Designing a minibinder against a Fusobacterium IrrE-like domain

A phenylalanine sits on a short loop between two strands of this target, an IrrE N-terminal-like domain-containing protein from Fusobacterium. Beside it, the strands carry several aliphatic side chains, and a second loop offers a methionine and exposed backbone. A 72-residue minibinder meets this surface with two helices.

The target sequence, which may be one domain of the protein: MKKMTNKRKKEILKLINDLHFEFGTKNPLRLCNGLGIDVVSANIEMKGLYTEVFSSKLIIIQNLLDDFAKLFVVGHELFHALEHDCEQVRFFRECTGFKTNIYEEEANFFATHLLEDCISFHQDEIADLEIAEELGKYLDI

The starting binder: MKKFPIKLPFGEPSESTLFSLFEVGSEEIKERNSGPKNKKLAIKNIVKLAEELEKALKNGKTYLEIEFEKDD

Co-folded model of the target and the binder:
């Protein structure tokens, strides 16, 4: 099983700190607003999707997510928006069968640590079992 | 209200197929709803694409054929 390197973890943590410094928040919805990224809800079973519309970034999230799950999914998709800014890079990954698990692990690491300050307030209220399981991987419990 | 069709034949149904078809369909929507004045319409159509594409794959269909709103 392939794991993130310590170098990569430090790069993602630096990205979080840079975003916090620039925008004054770690709230992924407020970060999206500051970055000009649109977030909309849809009646889908997937938790979220990312795409681009006329040089604007669009995150689509499932409309049945609980409040914390919304923040986590937006954070996850925000990472893809920031790290996969190039259309060719995203297209090549889909066409080449590149391992999506490592990039999904990076996005989950990002979302977990972006929200680390509010996880302790909401841990009892996390209704989505898949998201709760992902948080357990990175909280060093 | 003017409309345009999109036809997306599926290969084997999967989540990987969903992402690939979503990207293809989104690009066609962006071409048909071109220009910054149509951004809200394009987003509306892209949301509809995501909903209908997922539903078609879930129901075992081998294609998606739907109509979207066209700019004025």
């Amino acid at each position: 099983m392939k794991k993130m390197t310590n170098k990569r973890k430090k790069e993602i943590l630096k990205l979080i700190n840079d975003l916090h410094f620039e925008f004054g928040t770690k709230n992924p919805l407020r970060l999206c607003n500051g970055l000009g990224i649109d977030v909309v809800s849809a009646n889908i079973e997937m938790k979220g999707l990312y795409t681009e519309v006329f040089s604007s970034k669009l995150i689509i999230i499932q409309n049945l997510l609980d409040d914390f799950a919304k923040l986590f999914v937006v954070g996850h998709e925000l990472f893809h928006a920031l790290e996969h800014d190039c259309e060719q890079v995203r297209f090549f990954r889909e066409c080449t069968g590149f391992k999506t698990n490592i990039y999904e692990e990076e996005a989950n690491f990002f979302a977990t640590h972006l929200l680390e300050d509010c996880i302790s307030f909401h841990q009892d209220e996390i209704a989505d079992l898949e998201i709760a399981e992902e948080l357990g991987k990175y909280l060093d419990i | 209200m003017k409309k345009f069709p999109i036809k997306l034949p599926f290969g084997e149904p999967s989540e990987s197929t969903l992402f690939s078809l979503f990207e293809v369909g989104s690009e066609e929507i962006k071409e048909r709803n071109s220009g910054p004045k149509n951004k809200k319409l394009a987003i509306k159509n892209i949301v509809k694409l995501a909903e209908e594409l997922e539903k078609a794959l879930k129901n075992g269909k081998t294609y998606l054929e739907i109509e979207f709103e066209k700019d004025d």

All structures and binding effects here are computed estimates, and only experiments could confirm them. Each trial makes a substitution in the reference, meaning the best design so far, and is compared with it. The starting binder is the first reference.

Q: Binder E51, in the second helix, rests against target A42 and N43 and hydrogen bonds to the N43 backbone. What does E51M do?

A: It ranks worse than the reference. The variant has no reliable predicted pose, so its contacts cannot be read. Methionine has a similar reach but no carboxylate, and losing the backbone hydrogen bond is a plausible cost.

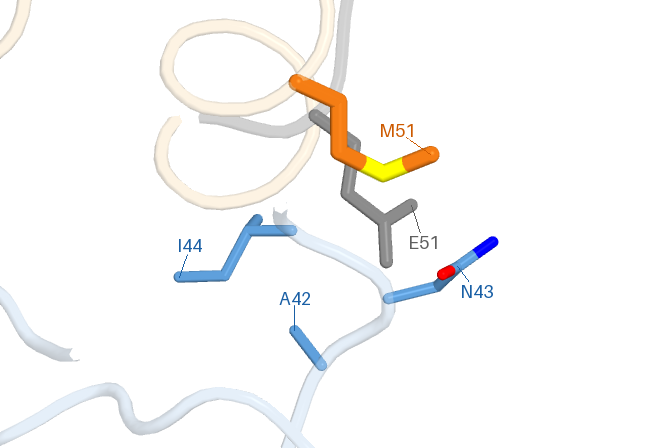
E51M near target A42, N43 and I44, with the old side chain in gray, the new one in orange and target residues in blue. Only one of the repeated predictions is pictured each time, with dashes for its possible hydrogen bonds; the text counts only contacts that most of the models share.

Q: How does E51F fare, with an aromatic ring replacing that same glutamate beside target A42 and N43?

A: It underperforms in silico by a wide margin, and the binder again cannot be placed with confidence. Phenylalanine cannot supply the hydrogen bond either, and its rigid bulk may be harder to accommodate than a flexible methionine.

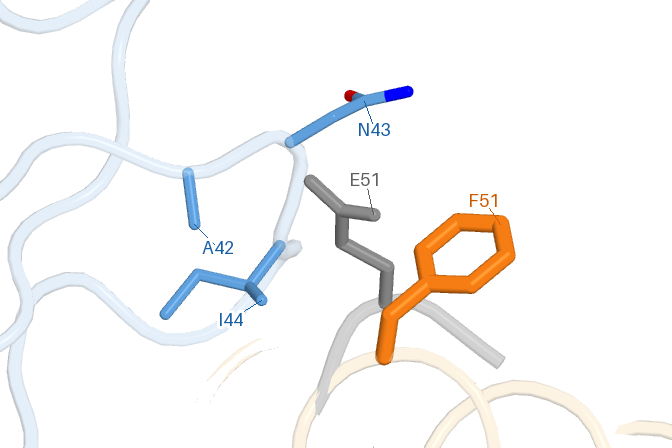
E51F with target A42, N43 and I44.

Q: The binder has its own A42, in the second helix, touching target F54. What happens with A42S?

A: The variant is expected to be a much weaker binder, and its position on the target is uncertain. Serine adds only a hydroxyl, but that may put a polar group against the ring with no partner. Serine also favors helices less than alanine does.

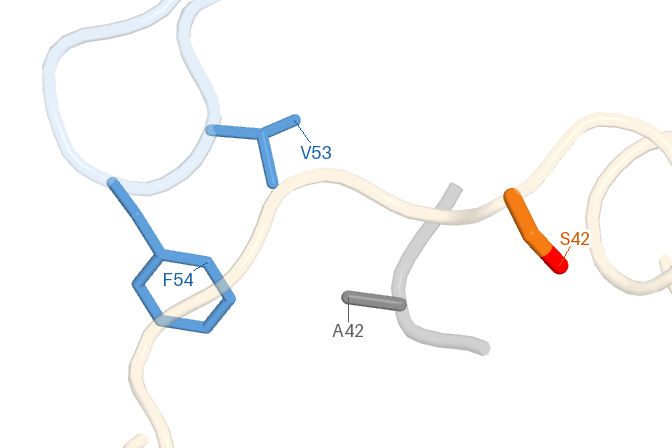
A42S with target V53 and F54, the variant laid onto the earlier design's pose.

Q: Binder V47, further along the second helix, sits against target A42. What is the effect of V47F?

A: It ranks far worse, and no dependable pose emerges. Both residues are hydrophobic, so size is the likely problem: a ring may hold the helix away from a strand that valine can approach closely.

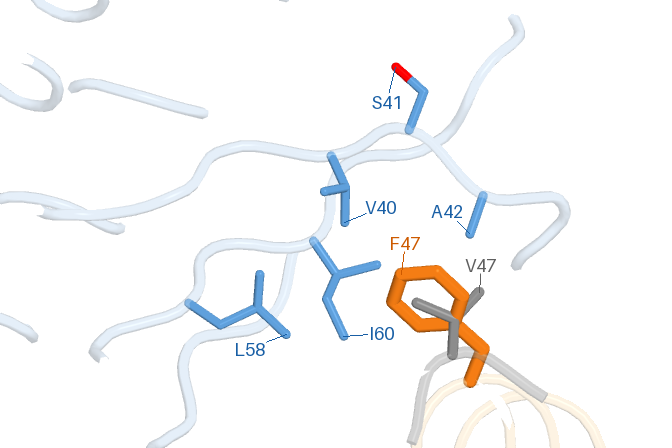
V47F with target V40, S41, A42, L58 and I60.

Q: Binder E54, in the second helix, lies along target I44 and E45 and hydrogen bonds to the backbone of E45 and M46, while sitting near the like charge of E45. How does E54I compare?

A: It underperforms in silico, with no trustworthy placement. Isoleucine removes the possible charge repulsion but cannot hydrogen bond through its side chain. The bonds to the target's loop seem to be worth more than the repulsion costs.

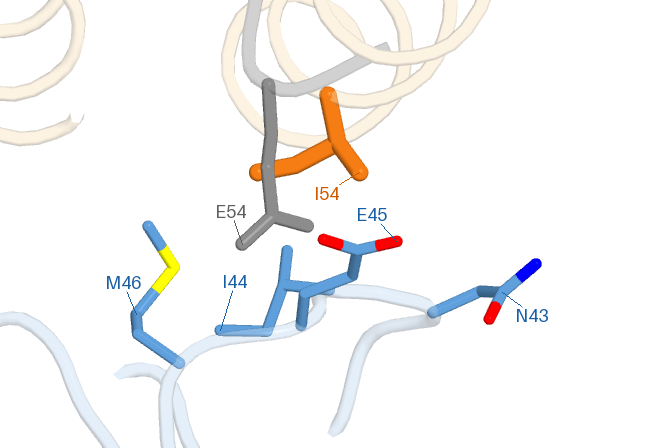
E54I with target N43, I44, E45 and M46.

Q: Binder I43, in the second helix, nestles against target V53 and L58. What comes of I43L?

A: A weaker binder is predicted, and the pose is unresolved. Leucine has the same atoms as isoleucine but branches one carbon further from the backbone, which suggests that this patch is sensitive to shape as well as hydrophobicity.

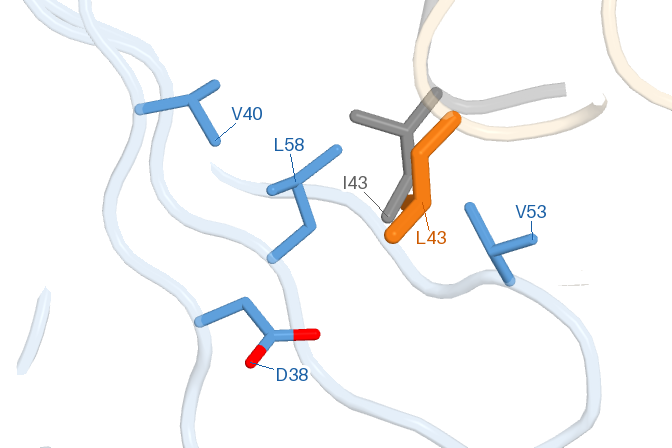
I43L with target D38, V40, V53 and L58.

Q: In the first helix, binder E23 forms a salt bridge with target R90 and lies near the like-charged E87. What does the shorter acid of E23D do?

A: It ranks about the same, so the reference stays. Aspartate keeps the salt bridge, leans on R90 and is no longer close to E87. Elsewhere, binder K30 loses its packing on target F54, and binder I46 loses target V53. These small gains and losses may cancel.

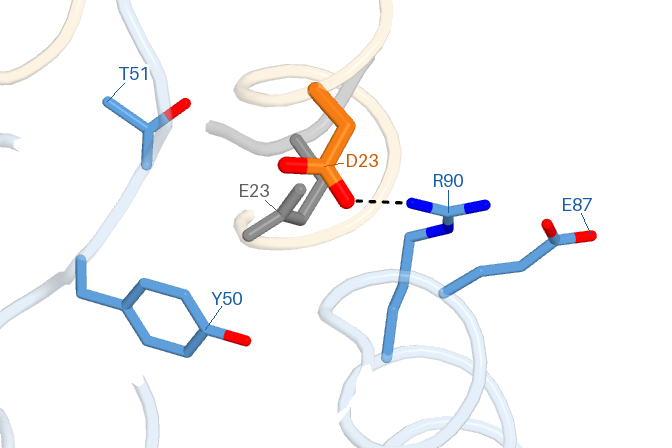
E23D with target Y50, T51, E87 and R90.

Q: Binder F19, in the first helix, covers target M46 and L49. How does F19L perform?

A: It performs on a par with the reference in silico and is not kept. Leucine retains M46 and trades L49 for target R93, while binder K30 slips off target V53. An aromatic ring appears to be optional here, provided another sizable hydrophobic group takes its place.

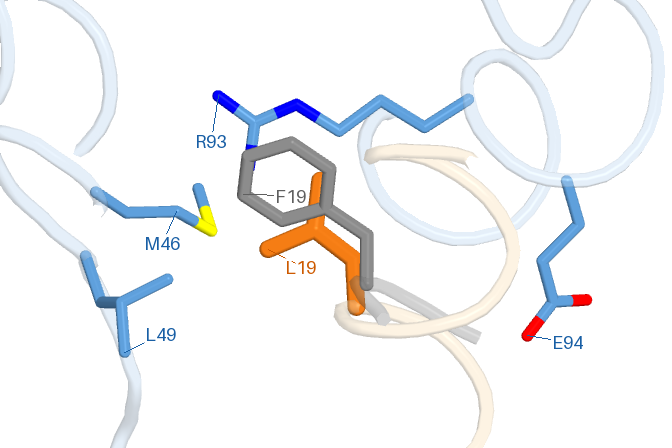
F19L with target M46, L49, R93 and E94.

Q: Back at binder E51, which hydrogen bonds to the backbone of target N43, what about the similarly shaped amide of E51Q?

A: This ranks worse, and the prediction settles on no clear pose. Glutamine can still hydrogen bond, so polarity and length alone seem insufficient. All the replacements tried here remove the carboxylate, whose charge or stronger acceptance of hydrogen bonds may be what matters.

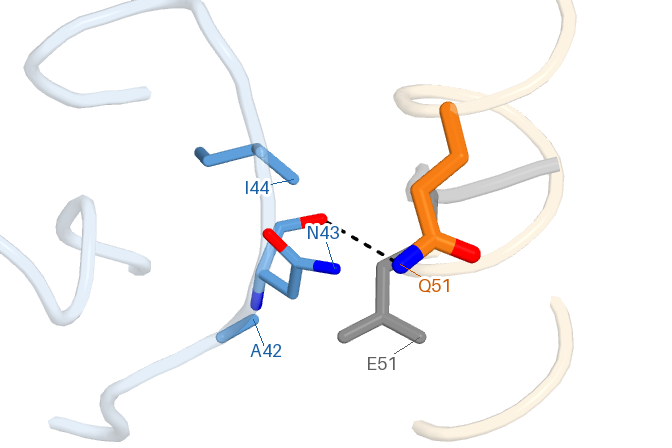
E51Q with target A42, N43 and I44.

Q: Binder S34, in the loop between the helices, only grazes target F54. What follows from S34G?

A: It outperforms the reference in silico and takes its place. The glycine itself makes no consistent target contact, but binder P36 now rests on F54, and binder S20 touches and hydrogen bonds to target E94. Glycine allows backbone angles that other residues disfavor, which may let the loop settle around the ring.

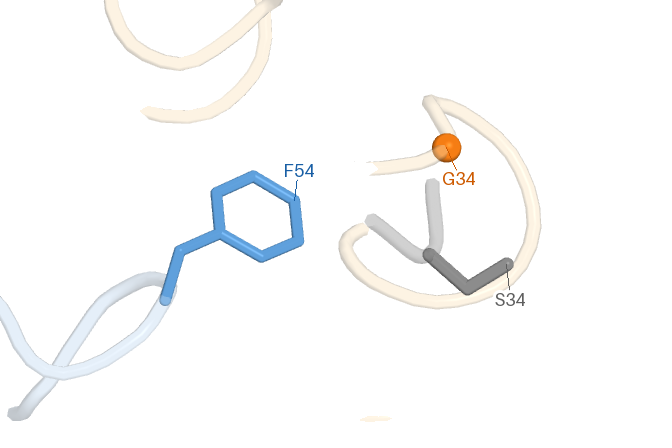
S34G with target F54.

Q: With S34G in place, binder A50 in the second helix hardly reaches target I44 and L49. What does A50L do?

A: It is expected to be a stronger binder, making S34G+A50L the reference. Leucine packs against target I44, L49 and I60, although binder S20 loses its packing on target E94. The alanine probably left a hydrophobic hollow unfilled. Compare V47F, which added bulk where the old side chain was already in contact.

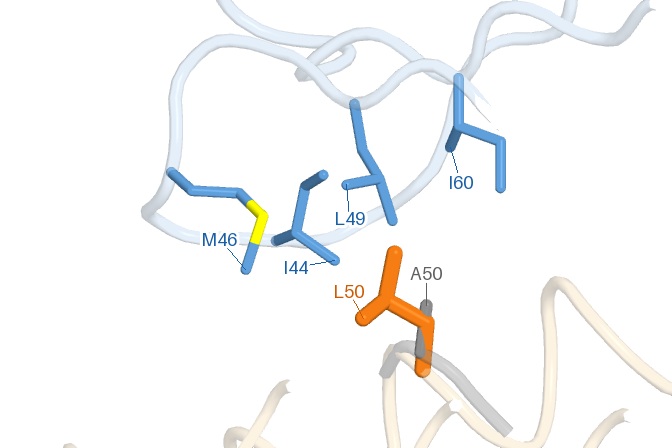
A50L with target I44, M46, L49 and I60.

Q: Binder S20, in the first helix, is now only in marginal contact with target E94. How does S20H turn out?

A: Its ranking is essentially unchanged, and serine stays. The new residue makes a hydrogen bond to E94 involving backbone, while binder E23 loses its salt bridge to target R90. One polar interaction seems to have been exchanged for another with little net effect.

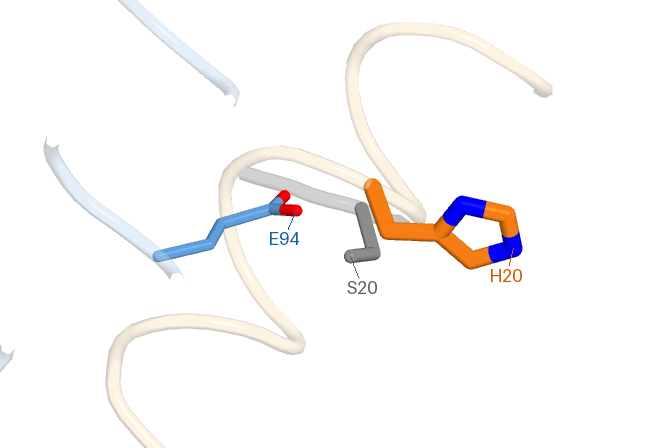
S20H with target E94.

Q: Binder G35, in the connecting loop, just brushes target F54. What is the result of G35V?

A: It underperforms in silico. Valine is still hardly in contact with F54, and the changes appear elsewhere. Binder I43 leaves target V53 for D38 and V40, binder K39 loses its hydrogen bond to target S56, and binder F19 picks up target R90. A side chain here may reshape the loop and shift the start of the second helix.

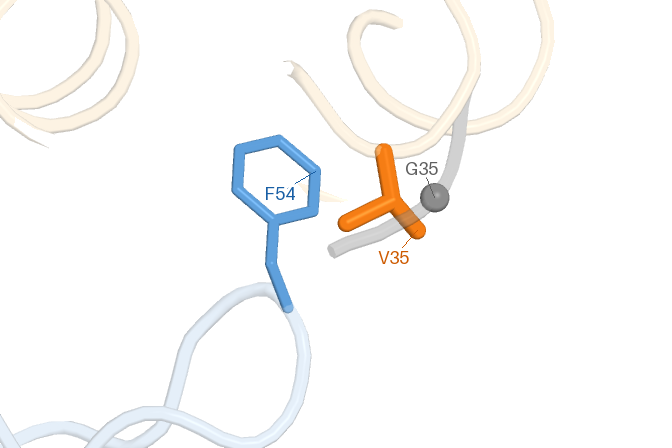
G35V with target F54.

Q: And G35F, which puts a ring on the same glycine at the fringe of target F54?

A: The model predicts a weaker binder. The rings make only glancing contact. As with valine, binder I43 moves from target V53 to D38 and V40, and the bond from binder K39 to target S56 disappears. Such similar effects from different side chains point to a need for glycine's backbone freedom.

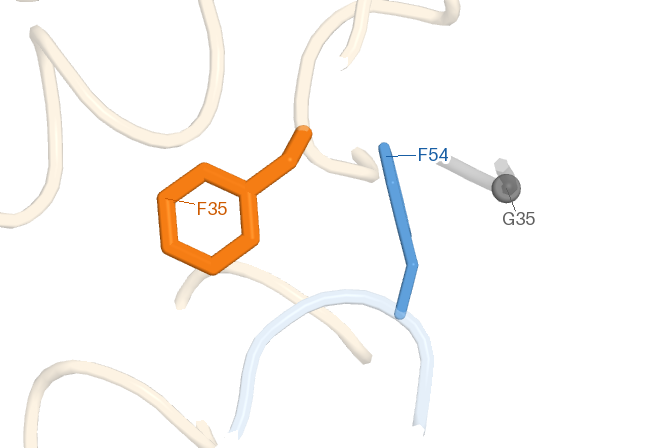
G35F with target F54, the old binder laid onto the new pose.

Q: Binder K30, in the first helix, touches target F54 and hydrogen bonds to the backbone of target E52. How does K30Q compare?

A: It ranks better and joins S34G+A50L in the reference. Glutamine lies against target V53 and F54 and hydrogen bonds to the F54 backbone instead. Binder I43 adds contact with target V40, while the salt bridge from binder E23 to target R90 is lost. A neutral amide, able to both donate and accept hydrogen bonds, may suit exposed backbone among nonpolar side chains better than a charged amine.

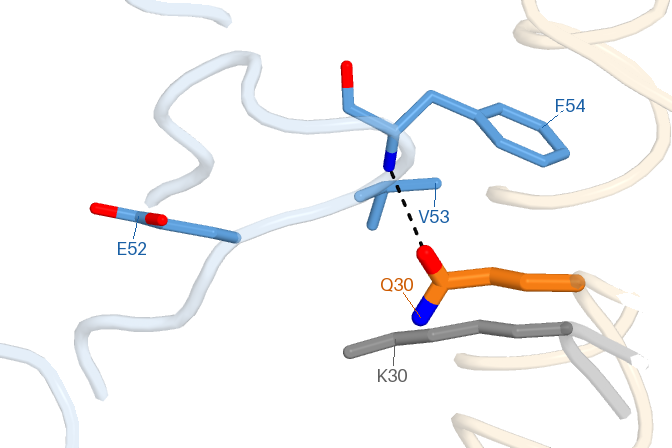
K30Q with target E52, V53 and F54.

Q: Binder L18, in the first helix, leans on target M46. What does L18M change?

A: Very little: it ties with the reference in silico, and leucine is retained. Methionine makes the same contact with M46, so either side chain appears able to reach it.

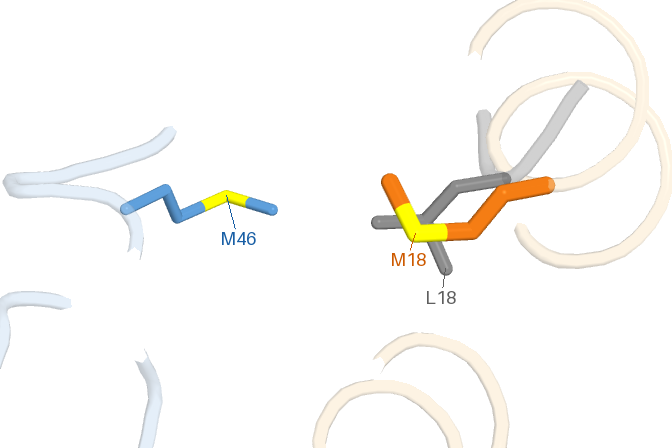
L18M with target M46.

Q: Binder F22, in the first helix, lies over target L49 and T51. What happens when F22Y adds a hydroxyl?

A: The design ranks worse. Tyrosine keeps the packing and even gains a hydrogen bond to T51, so the contacts do not explain the drop. One possibility is that taking the hydroxyl out of water costs more than the new bond returns.

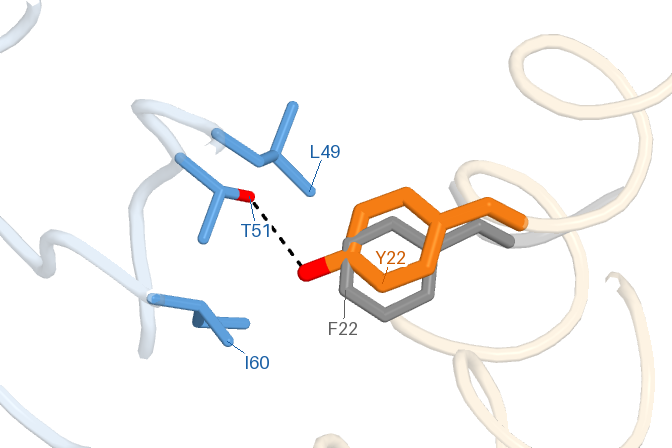
F22Y with target L49, T51 and I60.

Q: Returning to binder L18 and its contact with target M46, how does L18I fare?

A: It is expected to be a weaker binder than the reference. Isoleucine holds no lasting contact with the target. Unlike leucine and methionine, it branches right next to the backbone, which may keep its bulk too far from M46.

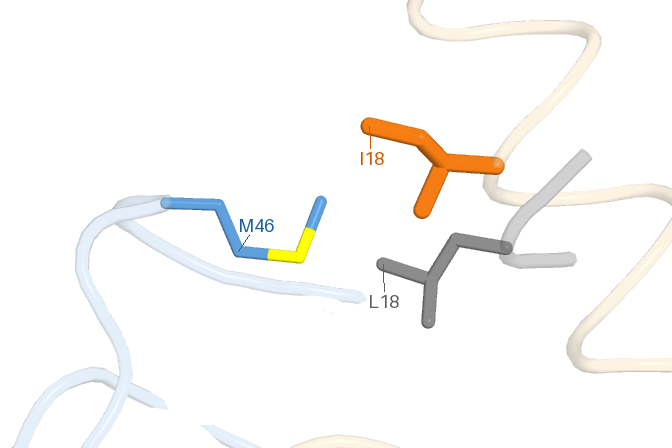
L18I with target M46.

The best design overall is S34G+A50L+K30Q. It ranks far better than the starting binder, and its interface is predicted with confidence.

Its sequence: MKKFPIKLPFGEPSESTLFSLFEVGSEEIQERNGGPKNKKLAIKNIVKLLEELEKALKNGKTYLEIEFEKDD

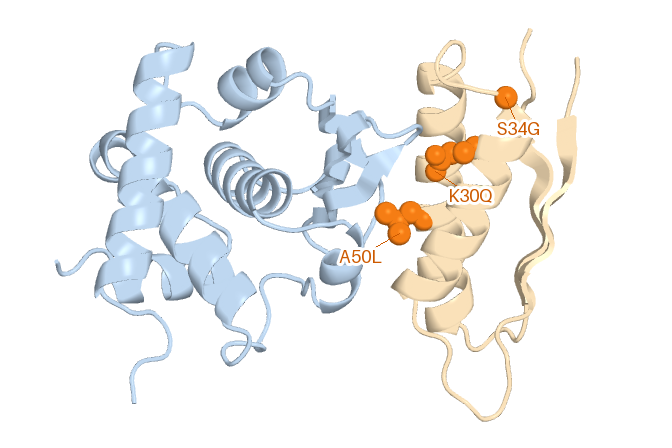
The whole final complex, with the target in pale blue, the binder in pale orange and the side chains that differ from the start as orange spheres.

For this target, the predictions favor a closely fitted hydrophobic center. On the binder's second helix, that means isoleucine at 43 against target V40, V53 and L58, a compact valine at 47 against target A42, and leucine at 50 among target I44, L49 and I60. On the first helix, they favor phenylalanine at 22 over target L49 and T51, leucine or methionine at 18, and phenylalanine or leucine at 19.

Around target F54, the favored binder has alanine at 42, glutamine at 30 and glycines at 34 and 35, with P36 resting on the ring. At the other end, binder E51 and E54 should stay glutamates, bonding to the backbone of target N43, E45 and M46. Binder K39 and K58 form salt bridges with target D38 and E45, though neither was varied. The substitutions tried at binder 20 and 23 make little difference.

The predictions argue against replacing the backbone-binding glutamates, adding hydroxyls at binder 22 or 42, putting a ring at 47 or a bulky side chain at 35, and swapping leucine and isoleucine at 18 or 43. Extra bulk is favored where it fills an open hydrophobic space, as at binder position 50.